Edits to a minibinder against a PadR-family regulator

The target is a transcription regulator PadR N-terminal domain-containing protein from Petrotogaceae. Its binding site spans a helical surface, neighboring strands and a proline-containing loop.

Target sequence: MSAYQRGRGQGWRGKGRFLANFILLIIAENPTYGYEIANNLDELGVETIEGIGQMGRIYRILSDLEGSGYITSNWDTSKSPPVKVYTITPLGLEYLRNALEGIKMESKVLDTFIDKCEKILNKKE

The binder is an 86-residue minibinder that meets this site mainly through its second and third helices.

Starting sequence: SLKEKIMELTKFLIKFVKSLYKKATNPQLKKELKFGIKILKIYKKQGAGAPHVDEIILITLVALEKYDQDLADEFVKELTKQIEKM

Co-folded model of the target and the binder:
Amino acid sequence: MSAYQRGRGQGWRGKGRFLANFILLIIAENPTYGYEIANNLDELGVETIEGIGQMGRIYRILSDLEGSGYITSNWDTSKSPPVKVYTITPLGLEYLRNALEGIKMESKVLDTFIDKCEKILNKKE
Amino acid sequence: SLKEKIMELTKFLIKFVKSLYKKATNPQLKKELKFGIKILKIYKKQGAGAPHVDEIILITLVALEKYDQDLADEFVKELTKQIEKM
């Protein structure tokens, strides 16, 4: 069974794949590091990181993305203190393109729910 | 103080990760641990704060989990003991 099949159990709310897509998006915008990623996830309203356990999940996702070839990492020792900087790869950009198409499909399902629900509730007003 | 505790933790990590490096057999893991020790020594010299030390702990743990779960378990066990006595 492939990793993508295991990640499809929750659809648009599958927390691991959903979070991985946003982490990859954040890295695609600018090369960045773990604490900056956590801050961006909070600012986007995707995830509030409140401890070492939630940070551990981010770093496990980063390791998986790098092992899949979607990002690379390098220690930037010109910084004081040094930080590990993650950069997206061409393969990662292609993965993000496919993730975008999946998110568009999920968004259409949600739009259908909203449209049907509004029509029902507006009739009963 | 918090600064003194973070410095004590950093010094502990340098010694402890060196011991894990000696036990590790996977070449990629050894490479990551060796570089992690290098970063920890810089953190010690610069007095790096909790966010940086936490980050290197997490990076080290994830590398251990990937290549050698027994060493990952040892890392969690000994790190927990160190933090509890601080």

All structures here are computed models of the binder with its target, and all outcomes are predictions drawn from them, not measurements. Each trial makes one edit to the current lead, the best design so far, beginning with the starting sequence.

Trial 1. With I56E, would the binder hold the target more firmly? Prediction: No, less firmly. I56, on binder helix 3, rests against target W75. Glutamate only grazes that ring, and binder E55 also loses its hydrogen bond to the backbone of target G34. A charged group is probably a poor substitute for a hydrophobic contact here. I56 stays.

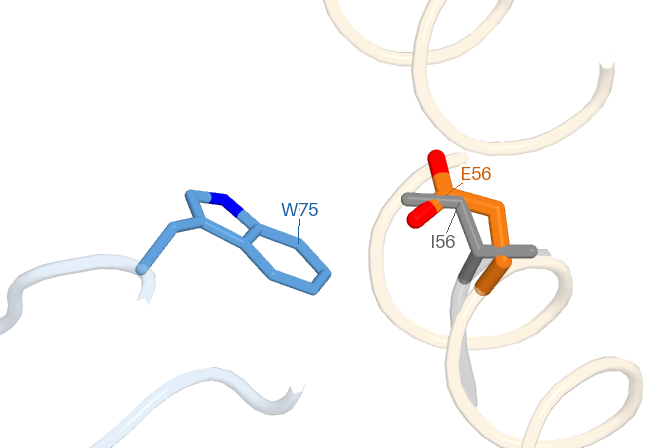
I56E is shown beside target W75, with the old side chain gray, the new one orange and the target's residues blue. Here and below, any dashes link polar atoms that lie close in one sampled model; the text goes by what most predictions agree on, which may be fewer bonds.

Trial 2. Is I42W a good or a bad idea for binding? Prediction: A bad idea; binding drops. On helix 2, binder I42 touches target P82. Tryptophan spreads across target S80, P81 and P82, but the hydrogen bonds from binder Q46 to target S80 and from binder E55 to target G34 disappear. The added bulk seems to disturb more than it contributes, and the edit is dropped.

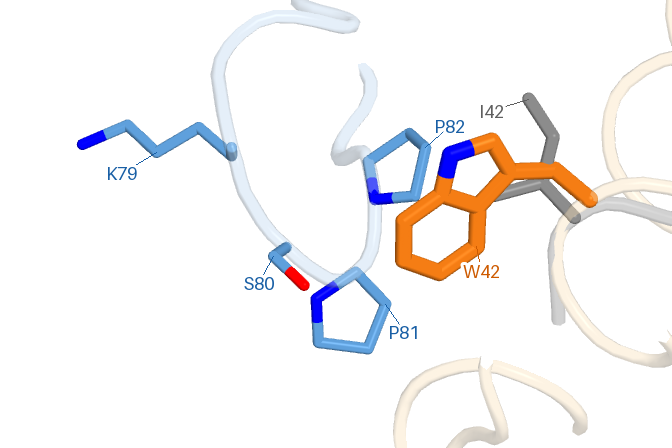
I42W is shown with target K79, S80, P81 and P82.

Trial 3. Does Q46V cost anything in binding? Prediction: No cost; binding is about the same. Binder Q46, on helix 2, hydrogen-bonds to target S80, whereas valine leans on target P81. The nonpolar contact may offset the lost polar one. With no clear gain, the current lead keeps Q46.

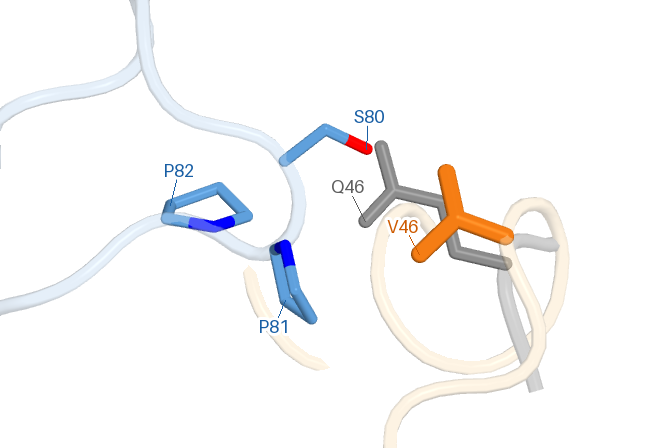
Q46V is shown with target S80, P81 and P82.

Trial 4. Is E55R tolerated without loss of affinity? Prediction: No, much affinity is lost. Binder E55, on helix 3, lies against target Y35 and Y59 and hydrogen-bonds to target Y59 and the G34 backbone. Arginine is longer, reverses the charge and cannot accept a hydrogen bond from a backbone amide. That may explain the loss, but the variant cannot be placed reliably on the target, so its contacts are unknown. E55 stays.

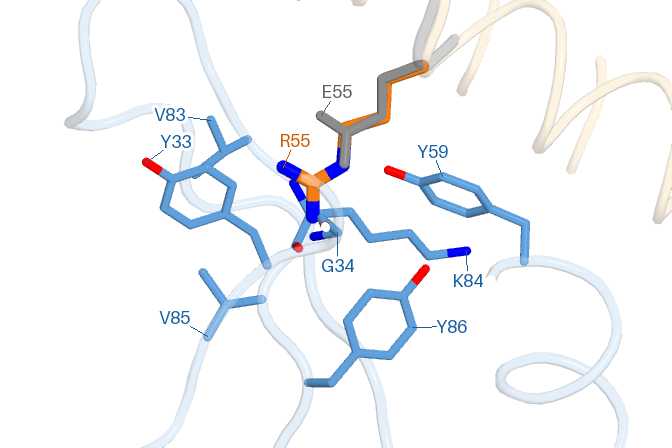
E55R, overlaid on the current lead's pose, is shown with target Y33, G34, Y59, V83, K84, V85 and Y86.

Trial 5. Would Y43W give the binder a firmer hold? Prediction: No, a far weaker one. Binder Y43, on helix 2, sits against target P81 and P82 and hydrogen-bonds to the backbone of the latter. The tryptophan variant has no dependable modeled position. Its larger ring, lacking the hydroxyl, plausibly cannot reproduce tyrosine's fit against the loop. Y43 stays.

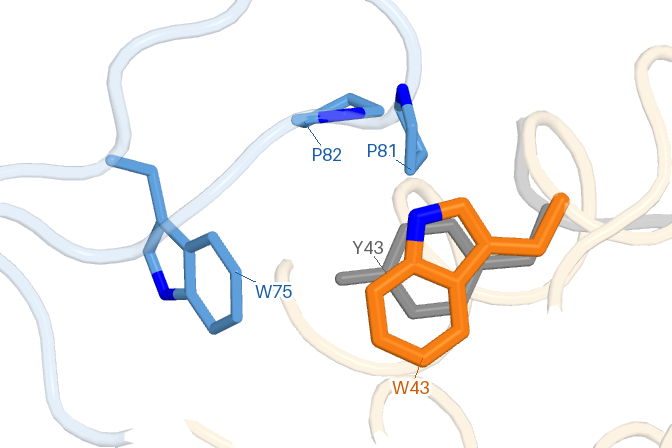
Y43W is shown with target W75, P81 and P82.

Trial 6. Is I39E good or bad for binding? Prediction: Bad; binding falls sharply. From helix 2, binder I39 contacts target W75 and P82. How the glutamate variant sits is uncertain, but burying a charge between these largely nonpolar rings would likely be costly. The current lead is unchanged.

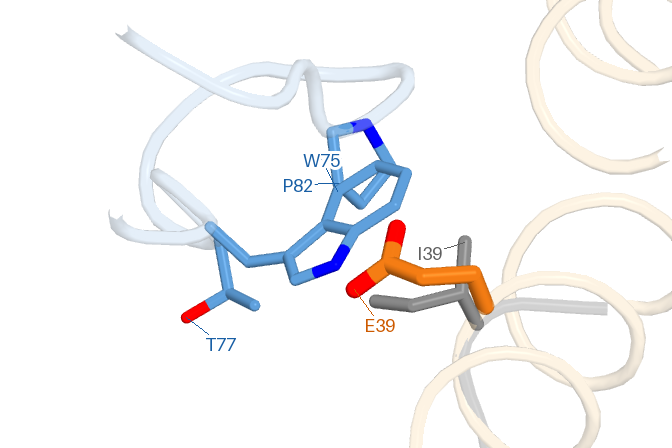
I39E, overlaid on the current lead's pose, is shown with target W75, T77 and P82.

Trial 7. Does E55K cost any binding? Prediction: Yes, a great deal. The model gives no trustworthy arrangement for this complex. Like arginine, lysine puts a positive hydrogen-bond donor where binder E55 offers acceptors to target G34 and Y59, which suggests the same mismatch. The edit is set aside.

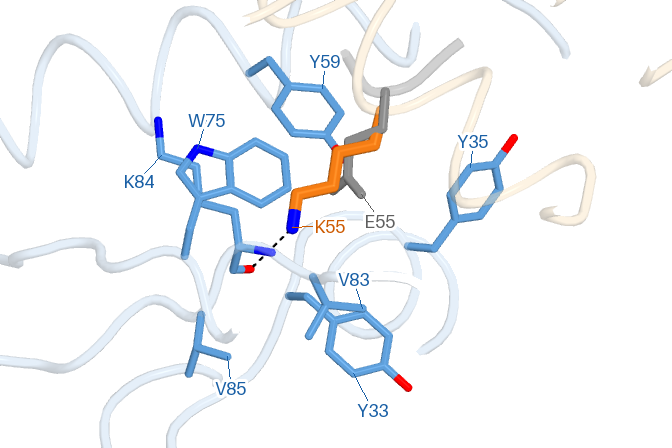
E55K is shown with target Y33, Y35, Y59, W75, V83, K84 and V85.

Trial 8. Can the binder take E55L without losing affinity? Prediction: No, the loss is large. Leucine could in principle lie against the target's tyrosines, but its side chain cannot make glutamate's hydrogen bonds. Its actual placement is unresolved. Since a neutral residue also fares badly, the missing carboxylate probably matters beyond any penalty for positive charge. E55 stays.

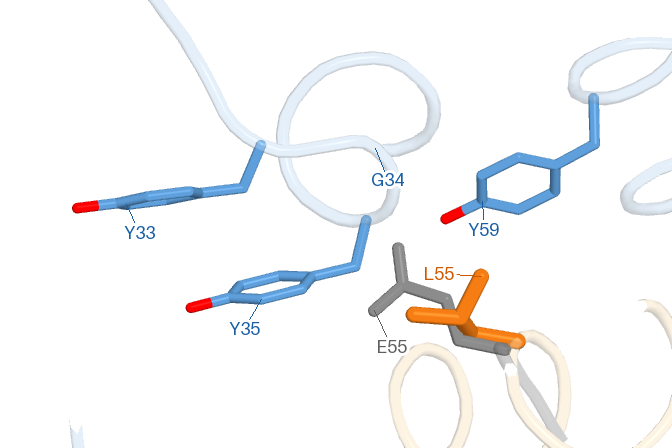
E55L is shown with target Y33, G34, Y35 and Y59.

Trial 9. With E65D, would the binder grip more firmly? Prediction: No, less firmly. Binder E65, on helix 3, forms a salt bridge with target R60, and so does aspartate. The contacts do not explain the drop, though the shorter side chain may reach its partner less comfortably. E65 stays.

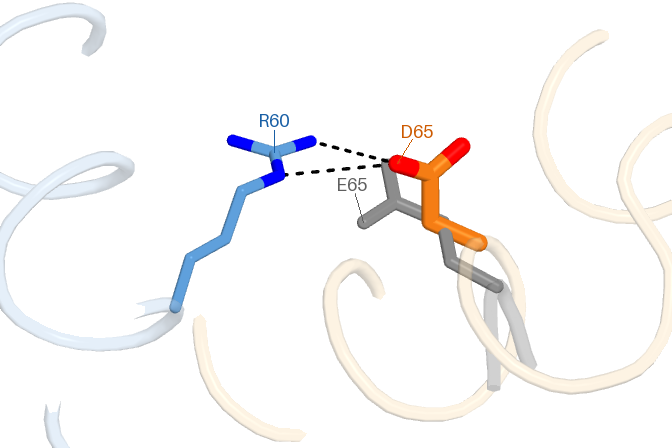
E65D is shown with target R60.

Trial 10. Is F35Q a good or a bad idea for binding? Prediction: A good idea; affinity rises greatly. Binder F35, on helix 2, lies against target W75, and glutamine keeps that partner, so the contacts alone do not account for the gain. A slimmer, more flexible, polar side chain may fit more easily beside the tryptophan. The F35Q variant becomes the current lead.

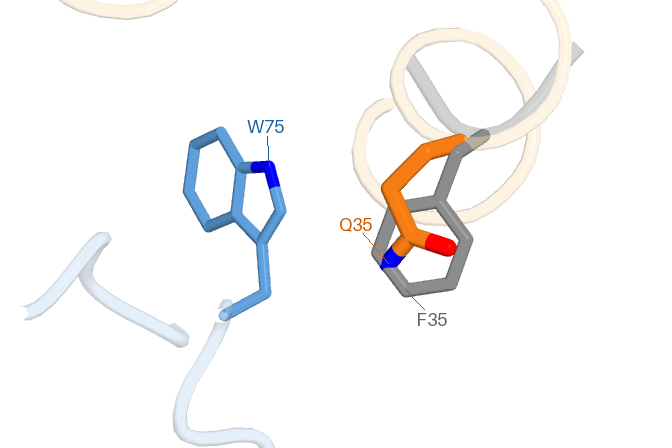
F35Q is shown with target W75.

Trial 11. With binder Q35 in place, does Y43W cost anything in binding? Prediction: Yes, much binding is lost again. Tryptophan still meets target P81 and P82 but lacks tyrosine's hydrogen bond to the P82 backbone. Elsewhere, binder A48 loses contact with target P81, while binder H52 gains contact with target Y35. Covering the prolines is apparently not enough, and Y43 stays.

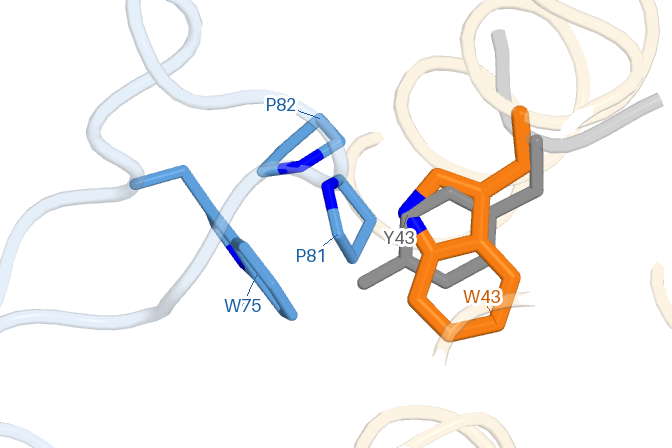
Y43W is shown near target W75, P81 and P82.

Trial 12. Is I39V tolerated without loss of affinity? Prediction: Yes, with affinity about unchanged. In the current lead, binder I39 rests on target W75, and valine does likewise. Taken with I39E, this suggests that nonpolar character matters more here than one extra carbon. The edit is not carried forward.

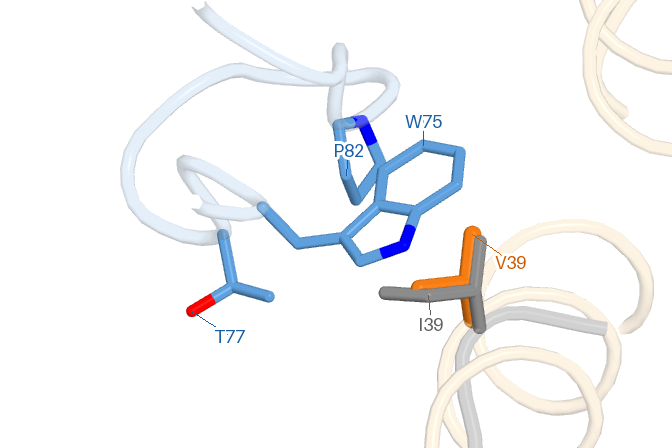
I39V is shown with target W75, T77 and P82.

Trial 13. Would Y43I make the binder hold on more firmly? Prediction: No, less firmly. Isoleucine only brushes target P81, giving up tyrosine's close fit against the prolines and its hydrogen bond to target P82. Binder Q46 gains a contact with target P81, which apparently does not compensate. Both replacements tried here point to the value of tyrosine's shape and hydroxyl. Y43 stays.

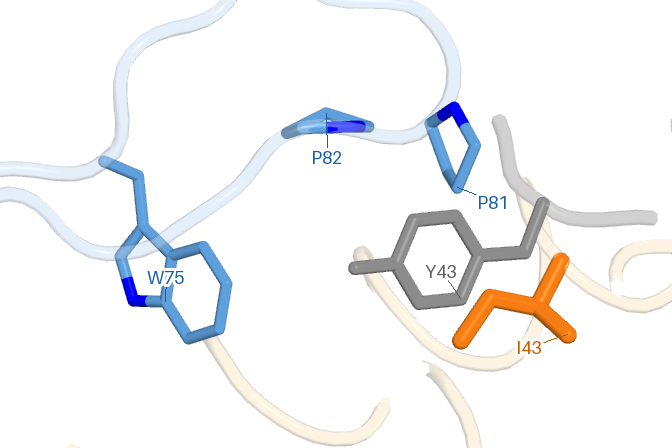
Y43I is shown with target W75, P81 and P82.

Trial 14. Is I42L good or bad for binding? Prediction: Bad; binding drops. Both side chains touch target P82, so the contacts offer no explanation. Leucine is the same size as isoleucine but branches farther from the backbone, and that shape may suit the loop less well. I42 stays.

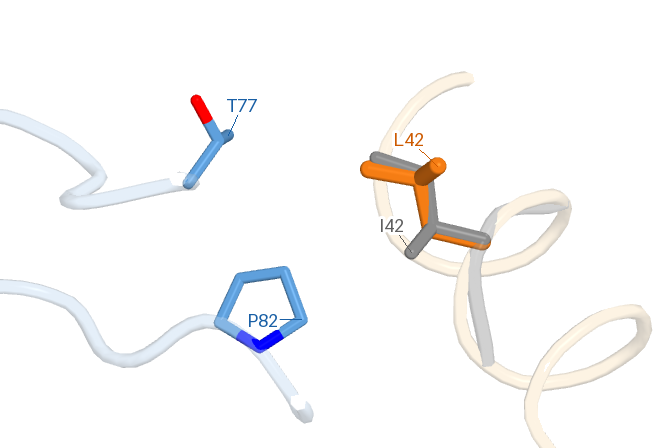
I42L is shown with target T77 and P82.

Trial 15. Does D54I cost any binding? Prediction: No, it gains binding. In the current lead, binder D54 on helix 3 makes only glancing contact with target Y35 and I52. Isoleucine settles against target I52, and a hydrocarbon side chain probably suits this hydrophobic patch better than a charge does. D54I joins F35Q in the current lead.

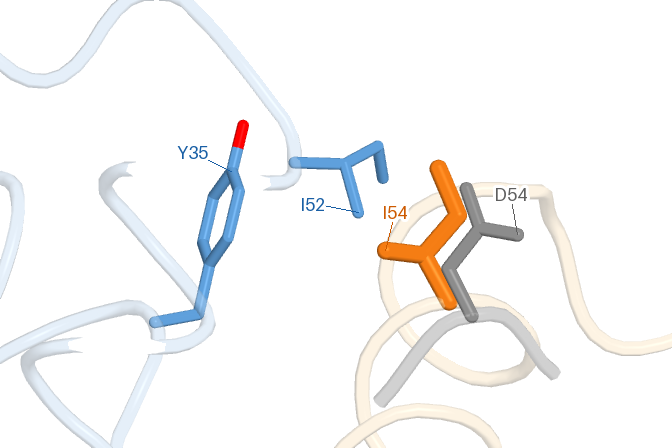
D54I is shown with target Y35 and I52.

Trial 16. Is E55D tolerated without loss of affinity? Prediction: Yes, and affinity even improves. Aspartate keeps glutamate's contact and hydrogen bond with target Y59, moves the backbone hydrogen bond from target G34 to Y35, and adds contact with target Y33. Binder I54 also now meets target Y35 and M55. The shorter side chain may let helix 3 sit more snugly while retaining the carboxylate that arginine, lysine and leucine lack. E55D is carried into the current lead.

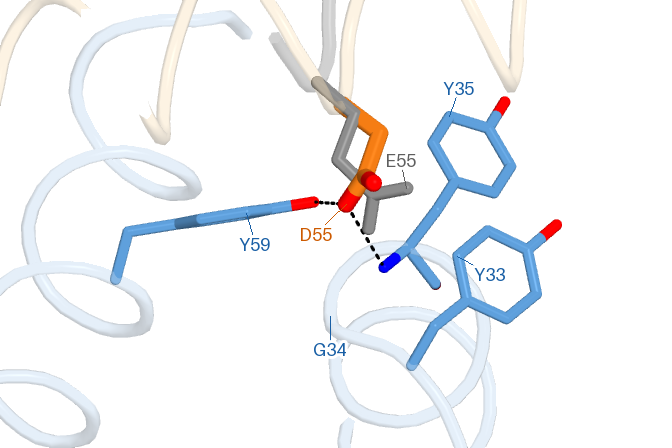
E55D is shown with target Y33, G34, Y35 and Y59.

Trial 17. With Q46H, would the binder hold the target more firmly? Prediction: No, about as firmly as before. Histidine gives up glutamine's hydrogen bond to target S80 and finds no consistent partner. Together with Q46V, this suggests that the bond contributes little. The current lead keeps Q46.

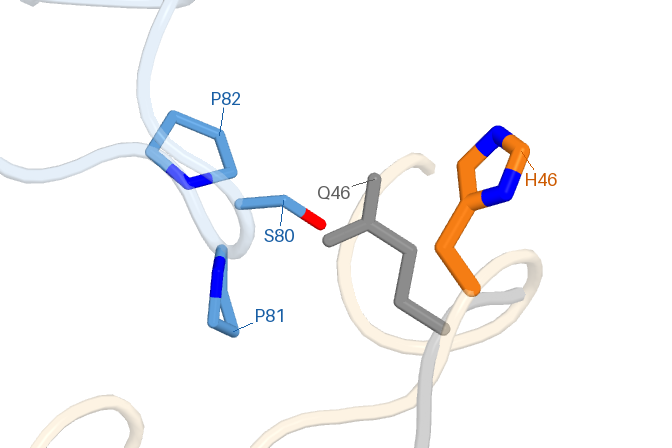
Q46H is shown with target S80, P81 and P82.

Trial 18. Is I42V a good or a bad idea for binding? Prediction: Neither, really; binding holds steady. Valine keeps isoleucine's contact with target P82. Both branch at the first side-chain carbon, unlike leucine and tryptophan, so this position may prefer a compact, beta-branched residue. The edit is not carried forward.

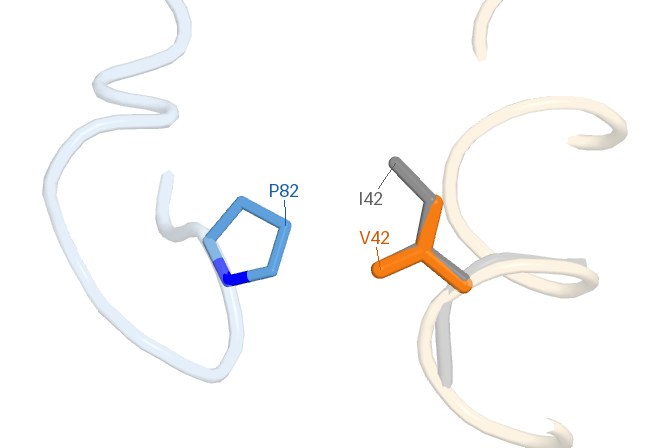
I42V is shown with target P82.

The best design overall is the one from trial 16, which carries F35Q, D54I and E55D. It is predicted to bind far better than the starting design, and its interface is modeled with confidence.

Final sequence: SLKEKIMELTKFLIKFVKSLYKKATNPQLKKELKQGIKILKIYKKQGAGAPHVIDIILITLVALEKYDQDLADEFVKELTKQIEKM

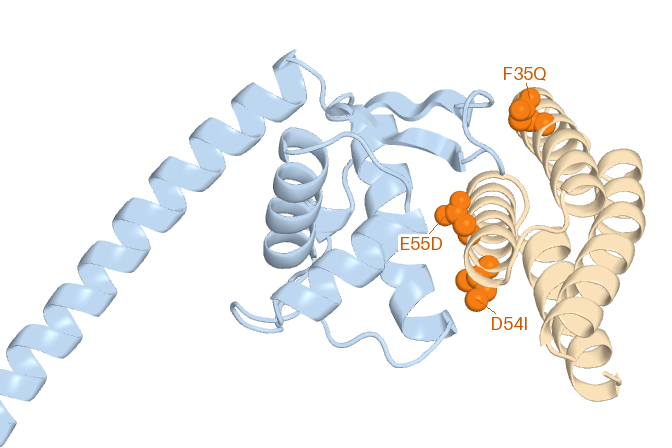
The whole final complex is shown with the target pale blue, the binder pale orange and the side chains that differ from the start as orange spheres.

On binder helix 2, which faces target W75 and the proline loop, the predictions favor glutamine over phenylalanine at 35 and isoleucine or valine at 39 and 42. At 43 they favor tyrosine, which both covers target P81 and P82 and hydrogen-bonds to the loop's backbone. Binder position 46 is more forgiving, with glutamine, valine and histidine faring alike.

On binder helix 3, the predictions favor isoleucine at 54, beside target Y35 and M55, and at 56, against target W75. Between them, position 55 calls for a carboxylate to bond with target Y59 and the nearby backbone, preferably aspartate, at least alongside binder Q35 and I54. At 65, the longer glutamate is the preferred partner for target R60. Binder L58, I59 and V62 surround target Y59 in the model but are untested.

The binder edits with the largest predicted losses, and so the first to avoid, are a positive charge or leucine at 55, glutamate at 39 and tryptophan at 43. The predictions also weigh against glutamate at 56, isoleucine at 43, leucine or tryptophan at 42, and aspartate at 65.